Reshaping a minibinder against a fish immunoglobulin V-set domain

The target was an immunoglobulin V-set domain-containing protein from Myripristis murdjan: MVVHRNHFSLSVSHYLSAGKIQVNVNKDVYQVEENSNITMEWTFTPIMPLTDLRIYFSSEYKWVYYLRDGVEQPEYRDEQFTGRVQVDKDELRKGNIRLHLSSLRTNDSGSYRCVVPTRDGVTVAKSSLKVTGK

The starting design was a helical minibinder of 70 residues: MTERERRALEILKKYPDMNPEEFFDYLMDKFLREMKKASPGEREELKKRFFENKEENNELFEEGKRLLER

Co-folded model of the target and the binder:
Amino acid sequence: MVVHRNHFSLSVSHYLSAGKIQVNVNKDVYQVEENSNITMEWTFTPIMPLTDLRIYFSSEYKWVYYLRDGVEQPEYRDEQFTGRVQVDKDELRKGNIRLHLSSLRTNDSGSYRCVVPTRDGVTVAKSSLKVTGK
Amino acid sequence: MTERERRALEILKKYPDMNPEEFFDYLMDKFLREMKKASPGEREELKKRFFENKEENNELFEEGKRLLER
Repeated sequence: MVVHRNHFSLSVSHYLSAGKIQVNVNKDVYQVEENSNITMEWTFTPIMPLTDLRIYFSSEYKWVYYLRDGVEQPEYRDEQFTGRVQVDKDELRKGNIRLHLSSLRTNDSGSYRCVVPTRDGVTVAKSSLKVTGK
Repeated sequence: MTERERRALEILKKYPDMNPEEFFDYLMDKFLREMKKASPGEREELKKRFFENKEENNELFEEGKRLLER
């Protein structure tokens, strides 16, 4: 209760005072078996059109996915993630950040950062992924 | 003035006309250019340095902006 009330108050107050966008972490830790698929989720309030949005994801010093002004930037992506990562732009327009990873390997485990830069600052949200061997 | 405040103002003096989004883009573009020049053996260290420094550099840039507003 206290955390929920504080989170609600801080969301409105923090946004107005700090000028950064707020990104909510839906789940701190994901655990799945190798060869499965996962969707990591965050949420934000979409006050800008997709053509003004920058968002990137990284894990363990590797680029996972990068969107600049609504356009994917595949030249940054680490070869580890090539062909296995997608972000749904229609959900992104609604404020739903859904990072889809497929054919998971144990070396996909790590801390994942969802980063949203705006004119007023850079917001970072984190979740961890543990991929266990069969 | 703290050492962190001094470093923040030094970064801002180098890039006085950028907002945080533009500074972020500048760092990303610089990283890509450096990666294209790097040999395969150099790329792993370059990635490590970039990711270790990026958050602090963005934080210092934002701090510099706040200090100018005082």

The site lay across the target's strands and neighbouring loops. Tyr56, Trp63, Tyr66 and Tyr76 formed an aromatic surface, with Val115, Pro117 and Val122 alongside and Lys20, Arg54, Arg68, Arg113 and Arg119 supplying positive charge. The binder covered it with its second and third helices. All structures here, and every gain, loss or tie, were computed rather than measured.

The first design combined E21Q and D29Q. Binder Glu21 had formed a salt bridge with target Arg54 and a backbone hydrogen bond with Thr118, while binder Asp29 paired with target Arg68. Predicted binding was essentially unchanged, and the start remained the running best. Gln21 kept the backbone bond and added one to the backbone of target Pro117, whereas Gln29 only grazed Arg68. Either the salt bridges mattered little or the new contacts compensated.

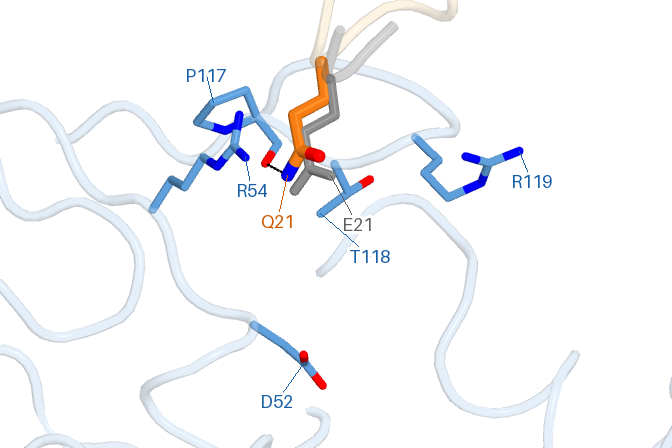
E21Q near target Arg54, Pro117 and Thr118, with the old side chain gray, the new one orange and target residues blue. These views use one predicted model apiece and draw its polar contacts as dashes; the description keeps to bonds found in a majority of the models.

Next came D25S and K47Q. Binder Asp25 had paired with target Arg54 and Arg68, and binder Lys47 with target Asp78. This design ranked far worse and could not be placed reliably on the target. Both swaps removed a complementary charge, so either could have been responsible.

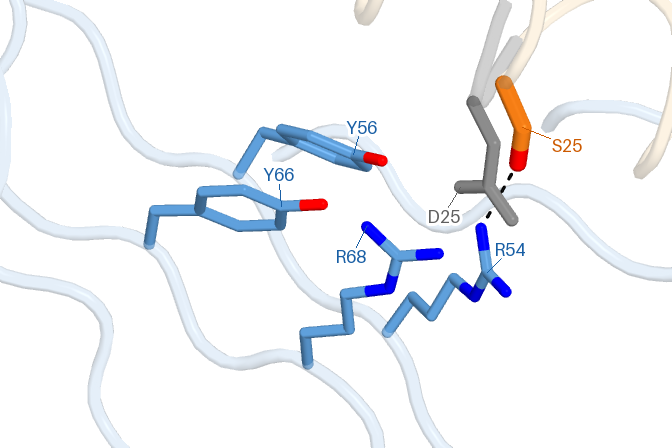
D25S with target Arg54, Tyr56, Tyr66 and Arg68.

N19L and F24L changed binder Asn19, which rested against target Arg119, and Phe24, which lay among target Tyr56, Tyr66, Val115, Pro117 and Val122. The pair was predicted to impair binding. Leu19 still met Arg119, but Leu24 reached only Tyr56 and Pro117, suggesting that it filled the hydrophobic patch less well than a ring.

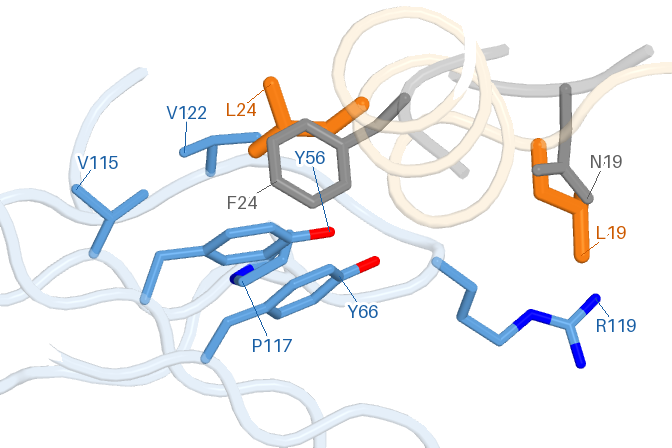
F24L and N19L with target Tyr56, Tyr66, Pro117 and Arg119.

F50Y and E62H followed. Binder Phe50 had leaned on target Trp63, while binder Glu62 paired with target Lys20, touched Gly121 and hydrogen-bonded to the Val122 backbone. Predicted binding was reduced. Tyr50 stayed against Trp63, but His62 found no stable partner, making the missing carboxylate a plausible cause.

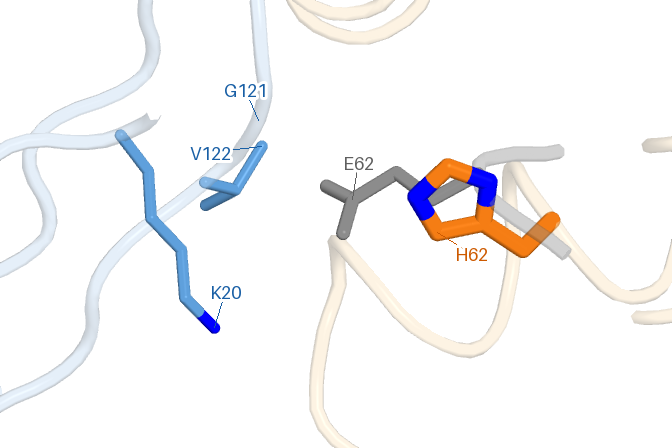
E62H with target Lys20, Gly121 and Val122.

Another design carried P20R, F24P and K48Y. Binder Pro20 had sat against the target loop from Arg119 to Gly121, Phe24 in its hydrophobic patch, and Lys48 against target Tyr61. It ranked far worse, with no dependable complex. Proline at 24 probably disturbed the helix besides removing the ring, though the other swaps may have contributed.

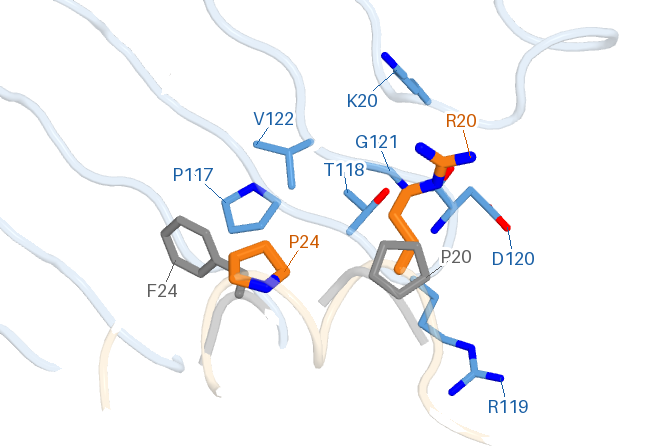
F24P and P20R laid onto the earlier pose, with target Pro117, Arg119 and Val122.

F24Y, D29M and K47W altered the same binder phenylalanine and the side chains that paired with target Arg68 and Asp78. Together they were predicted to diminish binding sharply, and the binder's position became uncertain. The added hydroxyl, the bulkier side chains and the lost charges could not be separated as causes.

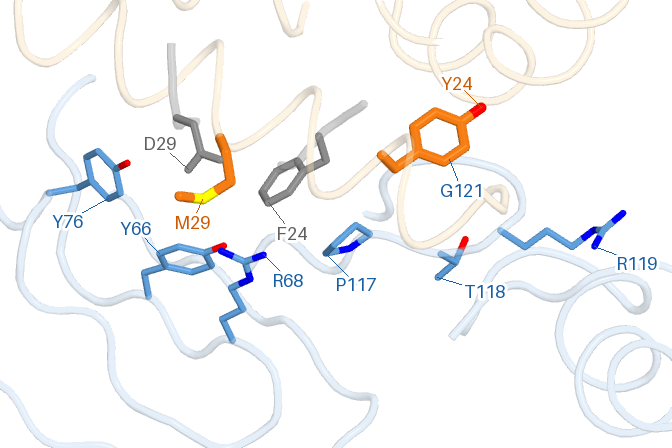
F24Y and D29M with target Tyr66, Arg68, Tyr76 and Pro117.

N19D and F31T changed binder Asn19, beside target Arg119, and Phe31, which lay on target Trp63. This design was predicted to bind more tightly and became the running best. Asp19 made a salt bridge with Arg119, and Thr31 still touched Trp63, now joined by binder Met35 and Lys47. The charge pair may have helped, or the smaller threonine may have let its neighbours settle around the tryptophan.

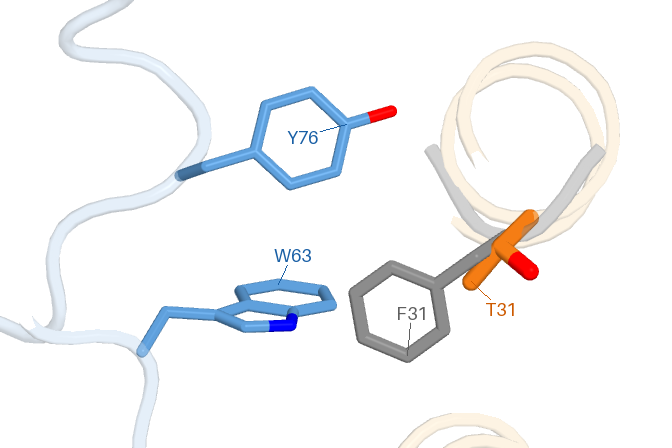
F31T with target Trp63 and Tyr76.

On that background came D19L, M28V and E62M. Binder Asp19 and Glu62 had paired with target Arg119 and Lys20, while Met28 contacted target Tyr56, Tyr66 and Tyr76. Predicted binding was greatly reduced. Leu19 only brushed Arg119, Val28 fell short of Tyr56, and Met62 lay against target Arg119 and Asp120 instead. Lost charge pairing and shorter reach probably added up.

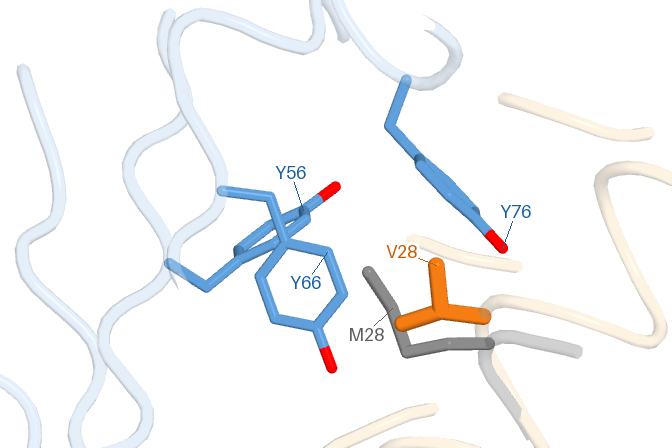
M28V with target Tyr56, Tyr66 and Tyr76.

D19N and R43K replaced the binder aspartate paired with target Arg119 and an arginine that had no regular target partner. The design ranked worse. Asn19 touched Arg119 without a salt bridge, Lys43 stayed clear of the target, and binder Glu62 lost its pairing with target Lys20. These losses may have contributed, but neither swap was tested alone.

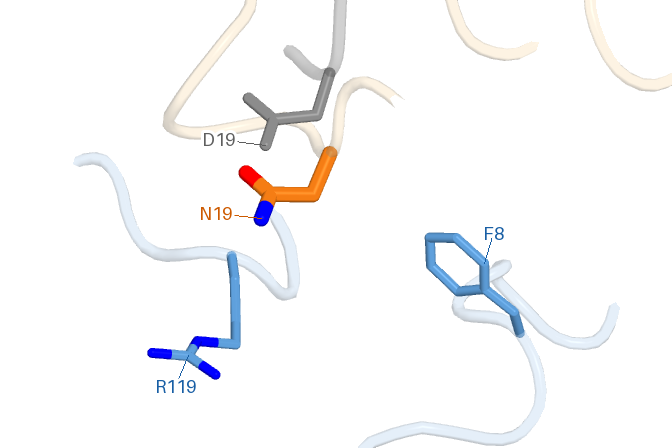
D19N with target Phe8 and Arg119.

E21P and E52D came next. Binder Glu21 had engaged target Arg54 and Thr118, whereas Glu52 only skimmed target Tyr61. The combination was predicted to bind more weakly. Asp52 hydrogen-bonded to Tyr61, but Pro21 lost both the salt bridge and the backbone bond. Since glutamine had been tolerated at 21, proline's lack of a backbone NH seemed a likelier problem than its lack of charge.

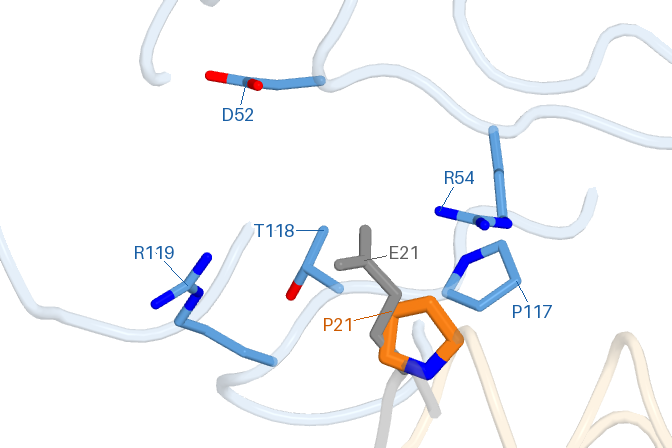
E21P with target Arg54, Pro117, Thr118 and Arg119.

E21F and F24R again replaced binder Glu21, beside target Arg54 and Thr118, along with Phe24, which touched target Tyr56, Tyr66, Pro117 and Val122. They were predicted to impair binding severely, and no convincing arrangement emerged. A ring in a polar spot and a charge in a hydrophobic one were both plausible mismatches.

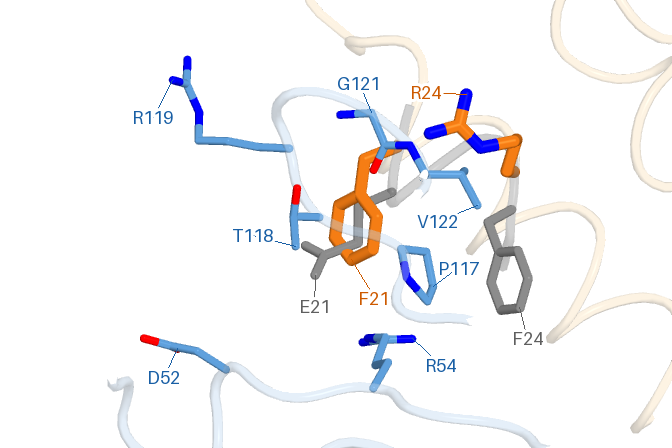
E21F and F24R with target Arg54, Pro117, Thr118 and Val122.

F24Y, L32A and E55W changed binder Phe24 in that patch, Leu32 against target Glu75 and Tyr76, and Glu55, which paired with target Arg113. Predicted binding was reduced. Tyr24 met Val115 but lost Tyr66 and Val122, Ala32 kept Tyr76, and Trp55 made no lasting contact, although binder Glu56 took over Arg113. The altered ring fit or the unengaged tryptophan may have been costly.

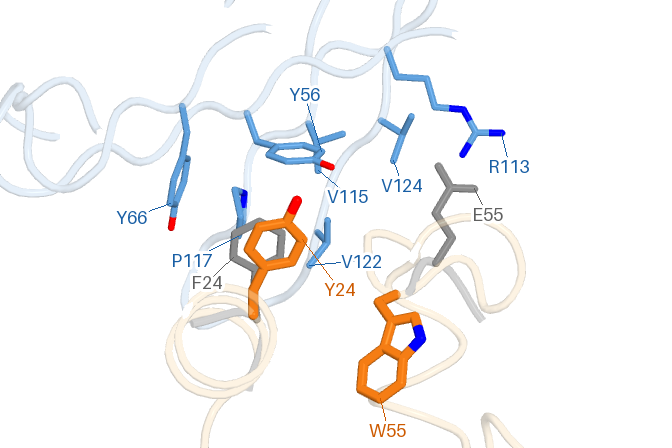
F24Y and E55W with target Tyr56, Tyr66, Arg113 and Val122.

M28G, E55K and E69M replaced binder Met28 among the target's tyrosines, Glu55 at target Arg113, and Glu69, which had no settled target contact. The result ranked far worse and gave no trustworthy complex. Glycine would be expected to leave a cavity and loosen the helix, and lysine to repel Arg113.

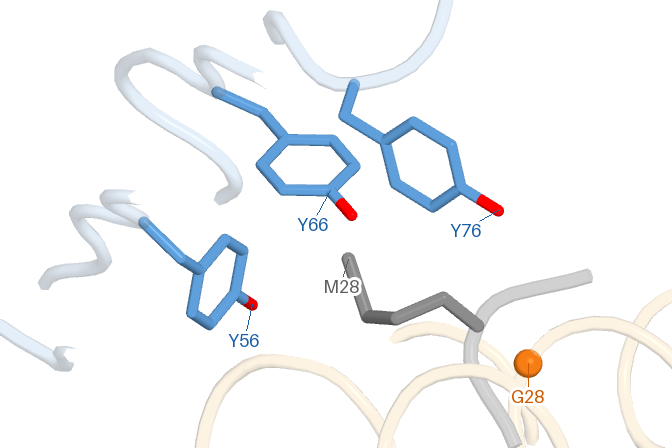
M28G laid onto the earlier pose, with target Tyr56, Tyr66 and Tyr76.

D19N, L32A and L46I were then combined. Binder Asp19 had paired with target Arg119, Leu32 had touched target Glu75 and Tyr76, and Leu46 had no consistent target partner. The set was predicted to boost binding and became the running best. Asn19 gave up the salt bridge, which was evidently dispensable here, and Ile46 stayed off the target. Ala32 touched Tyr76 and hydrogen-bonded to it through its backbone, and binder Thr31 reached that ring too. A closer fit around Tyr76 may explain the gain, though D19N and L32A had each appeared in poorer designs.

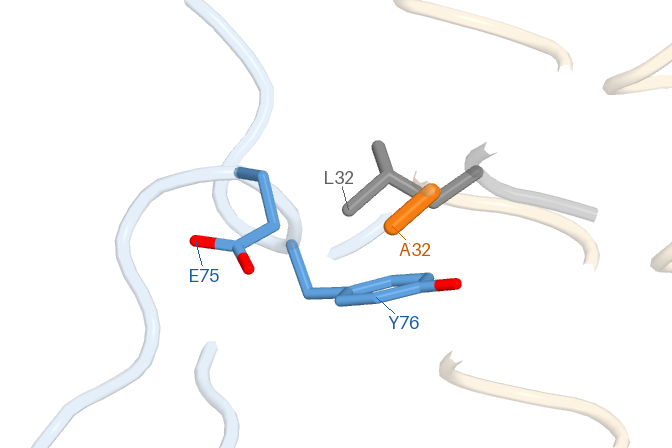
L32A with target Glu75 and Tyr76.

F50Y and E52I were made on this new background, where binder Phe50 contacted target Tyr56, Trp63 and Tyr76, and Glu52 grazed target Tyr61. The design was predicted to bind much more weakly. The binder shifted, Tyr50 lost steady hold of the target, and Ile52 scarcely met Tyr61. A hydroxyl may fit poorly among those rings, consistent with the earlier design containing F50Y.

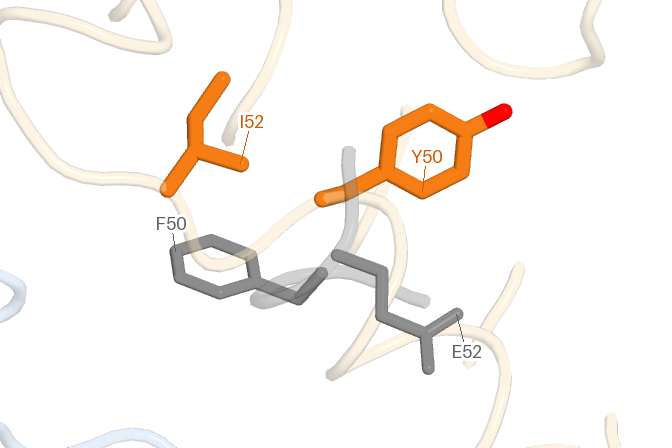
F50Y and E52I with the old binder laid onto the new pose, and no target residue near enough to draw.

F24V and M28I replaced binder Phe24, on target Tyr56, Tyr66, Val115 and Pro117, and Met28, on target Tyr56, Tyr66 and Tyr76. Predicted binding fell steeply. The binder moved, and Val24 retained only Pro117, while Ile28 still met the tyrosines but lost a backbone hydrogen bond to Tyr76. Valine was probably too small, and both beta-branched residues may have strained the helix.

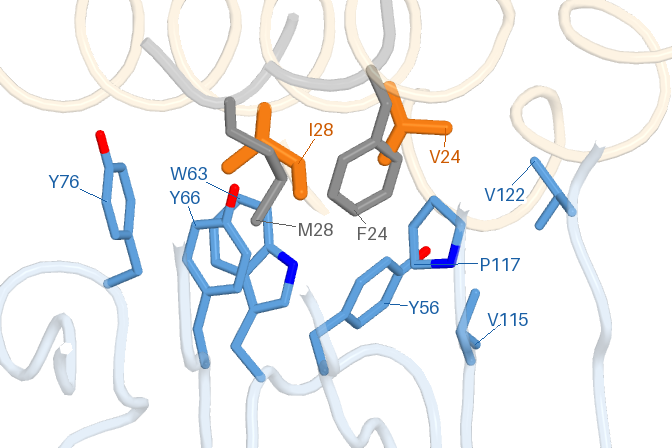
M28I and F24V with target Tyr56, Tyr66, Tyr76 and Pro117.

E52D and K54F changed binder Glu52, at the fringe of target Tyr61, and Lys54, which by then had no stable target contact. They were predicted to improve binding, giving a new running best. Asp52 hydrogen-bonded to Tyr61, and Phe54 settled against target Tyr56. Extra aromatic packing is an attractive explanation, but the aspartate may have shared in the gain.

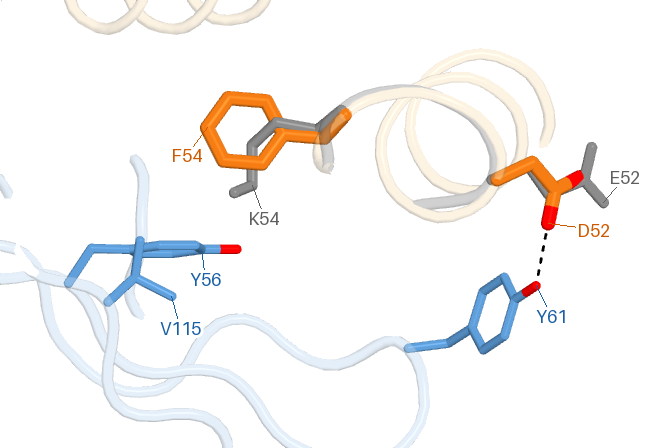
E52D and K54F with target Tyr56, Tyr61 and Val115.

D25N, F50M and E62L were applied to that design. Binder Asp25 had engaged target Arg54, Tyr66 and Arg68, Phe50 the rings of target Tyr56, Trp63 and Tyr76, and Glu62 target Lys20, Gly121 and Val122. It ranked far worse. In a shifted complex, Asn25 hydrogen-bonded to target Asp52 and Arg54, Met50 kept only Trp63, and Leu62 only Gly121. Neutral hydrogen bonds apparently could not offset the lost salt bridges and ring packing.

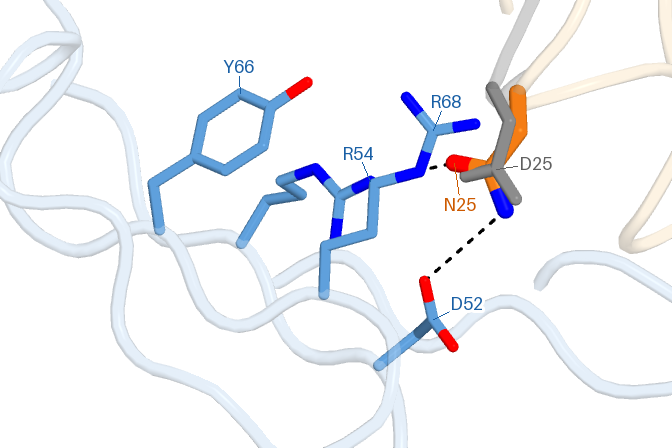
D25N with target Asp52, Arg54, Tyr66 and Arg68.

The best design overall carried F31T, L32A, L46I, E52D and K54F, with position 19 back at asparagine. It ranked far better than the start, and its interface was predicted with confidence.

Its sequence was: MTERERRALEILKKYPDMNPEEFFDYLMDKTAREMKKASPGEREEIKKRFFDNFEENNELFEEGKRLLER

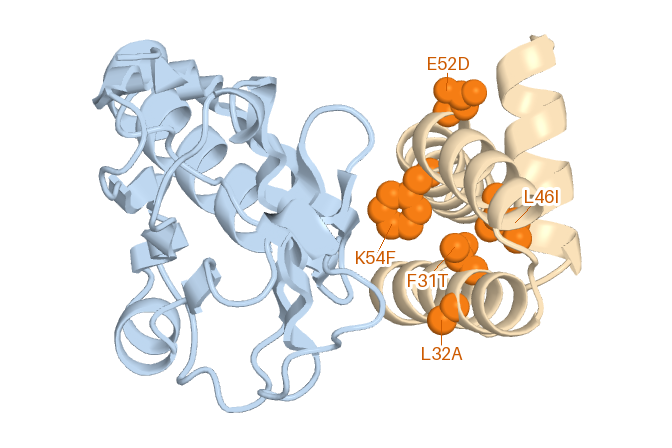
The final complex, with the target pale blue, the binder pale orange and side chains that differ from the start as orange spheres.

The predictions favor a binder that covers this target's aromatic surface with well-fitted hydrophobic side chains: Phe24 against target Tyr56, Tyr66 and Pro117, Met28 among the tyrosines, and Phe50 and Phe51 around Trp63. They also favor small residues at binder 31 and 32 near target Tyr76, a ring at 54 against target Tyr56, and aspartate at 52 for target Tyr61, although these all arrived alongside other swaps.

Around that core, they favor binder acids at 25, 55 and 62, facing target Arg54, Arg113 and Lys20, and keeping Lys47 opposite target Asp78. Charge at binder 19, 21 and 29 appears more negotiable. The changes to avoid are proline at 21 or 24, shorter or beta-branched residues at 24 and 28, tyrosine at 24 or 50, and loss of the acids at 25 and 62. Each was seen only in combination, so these are patterns in the predictions rather than isolated effects.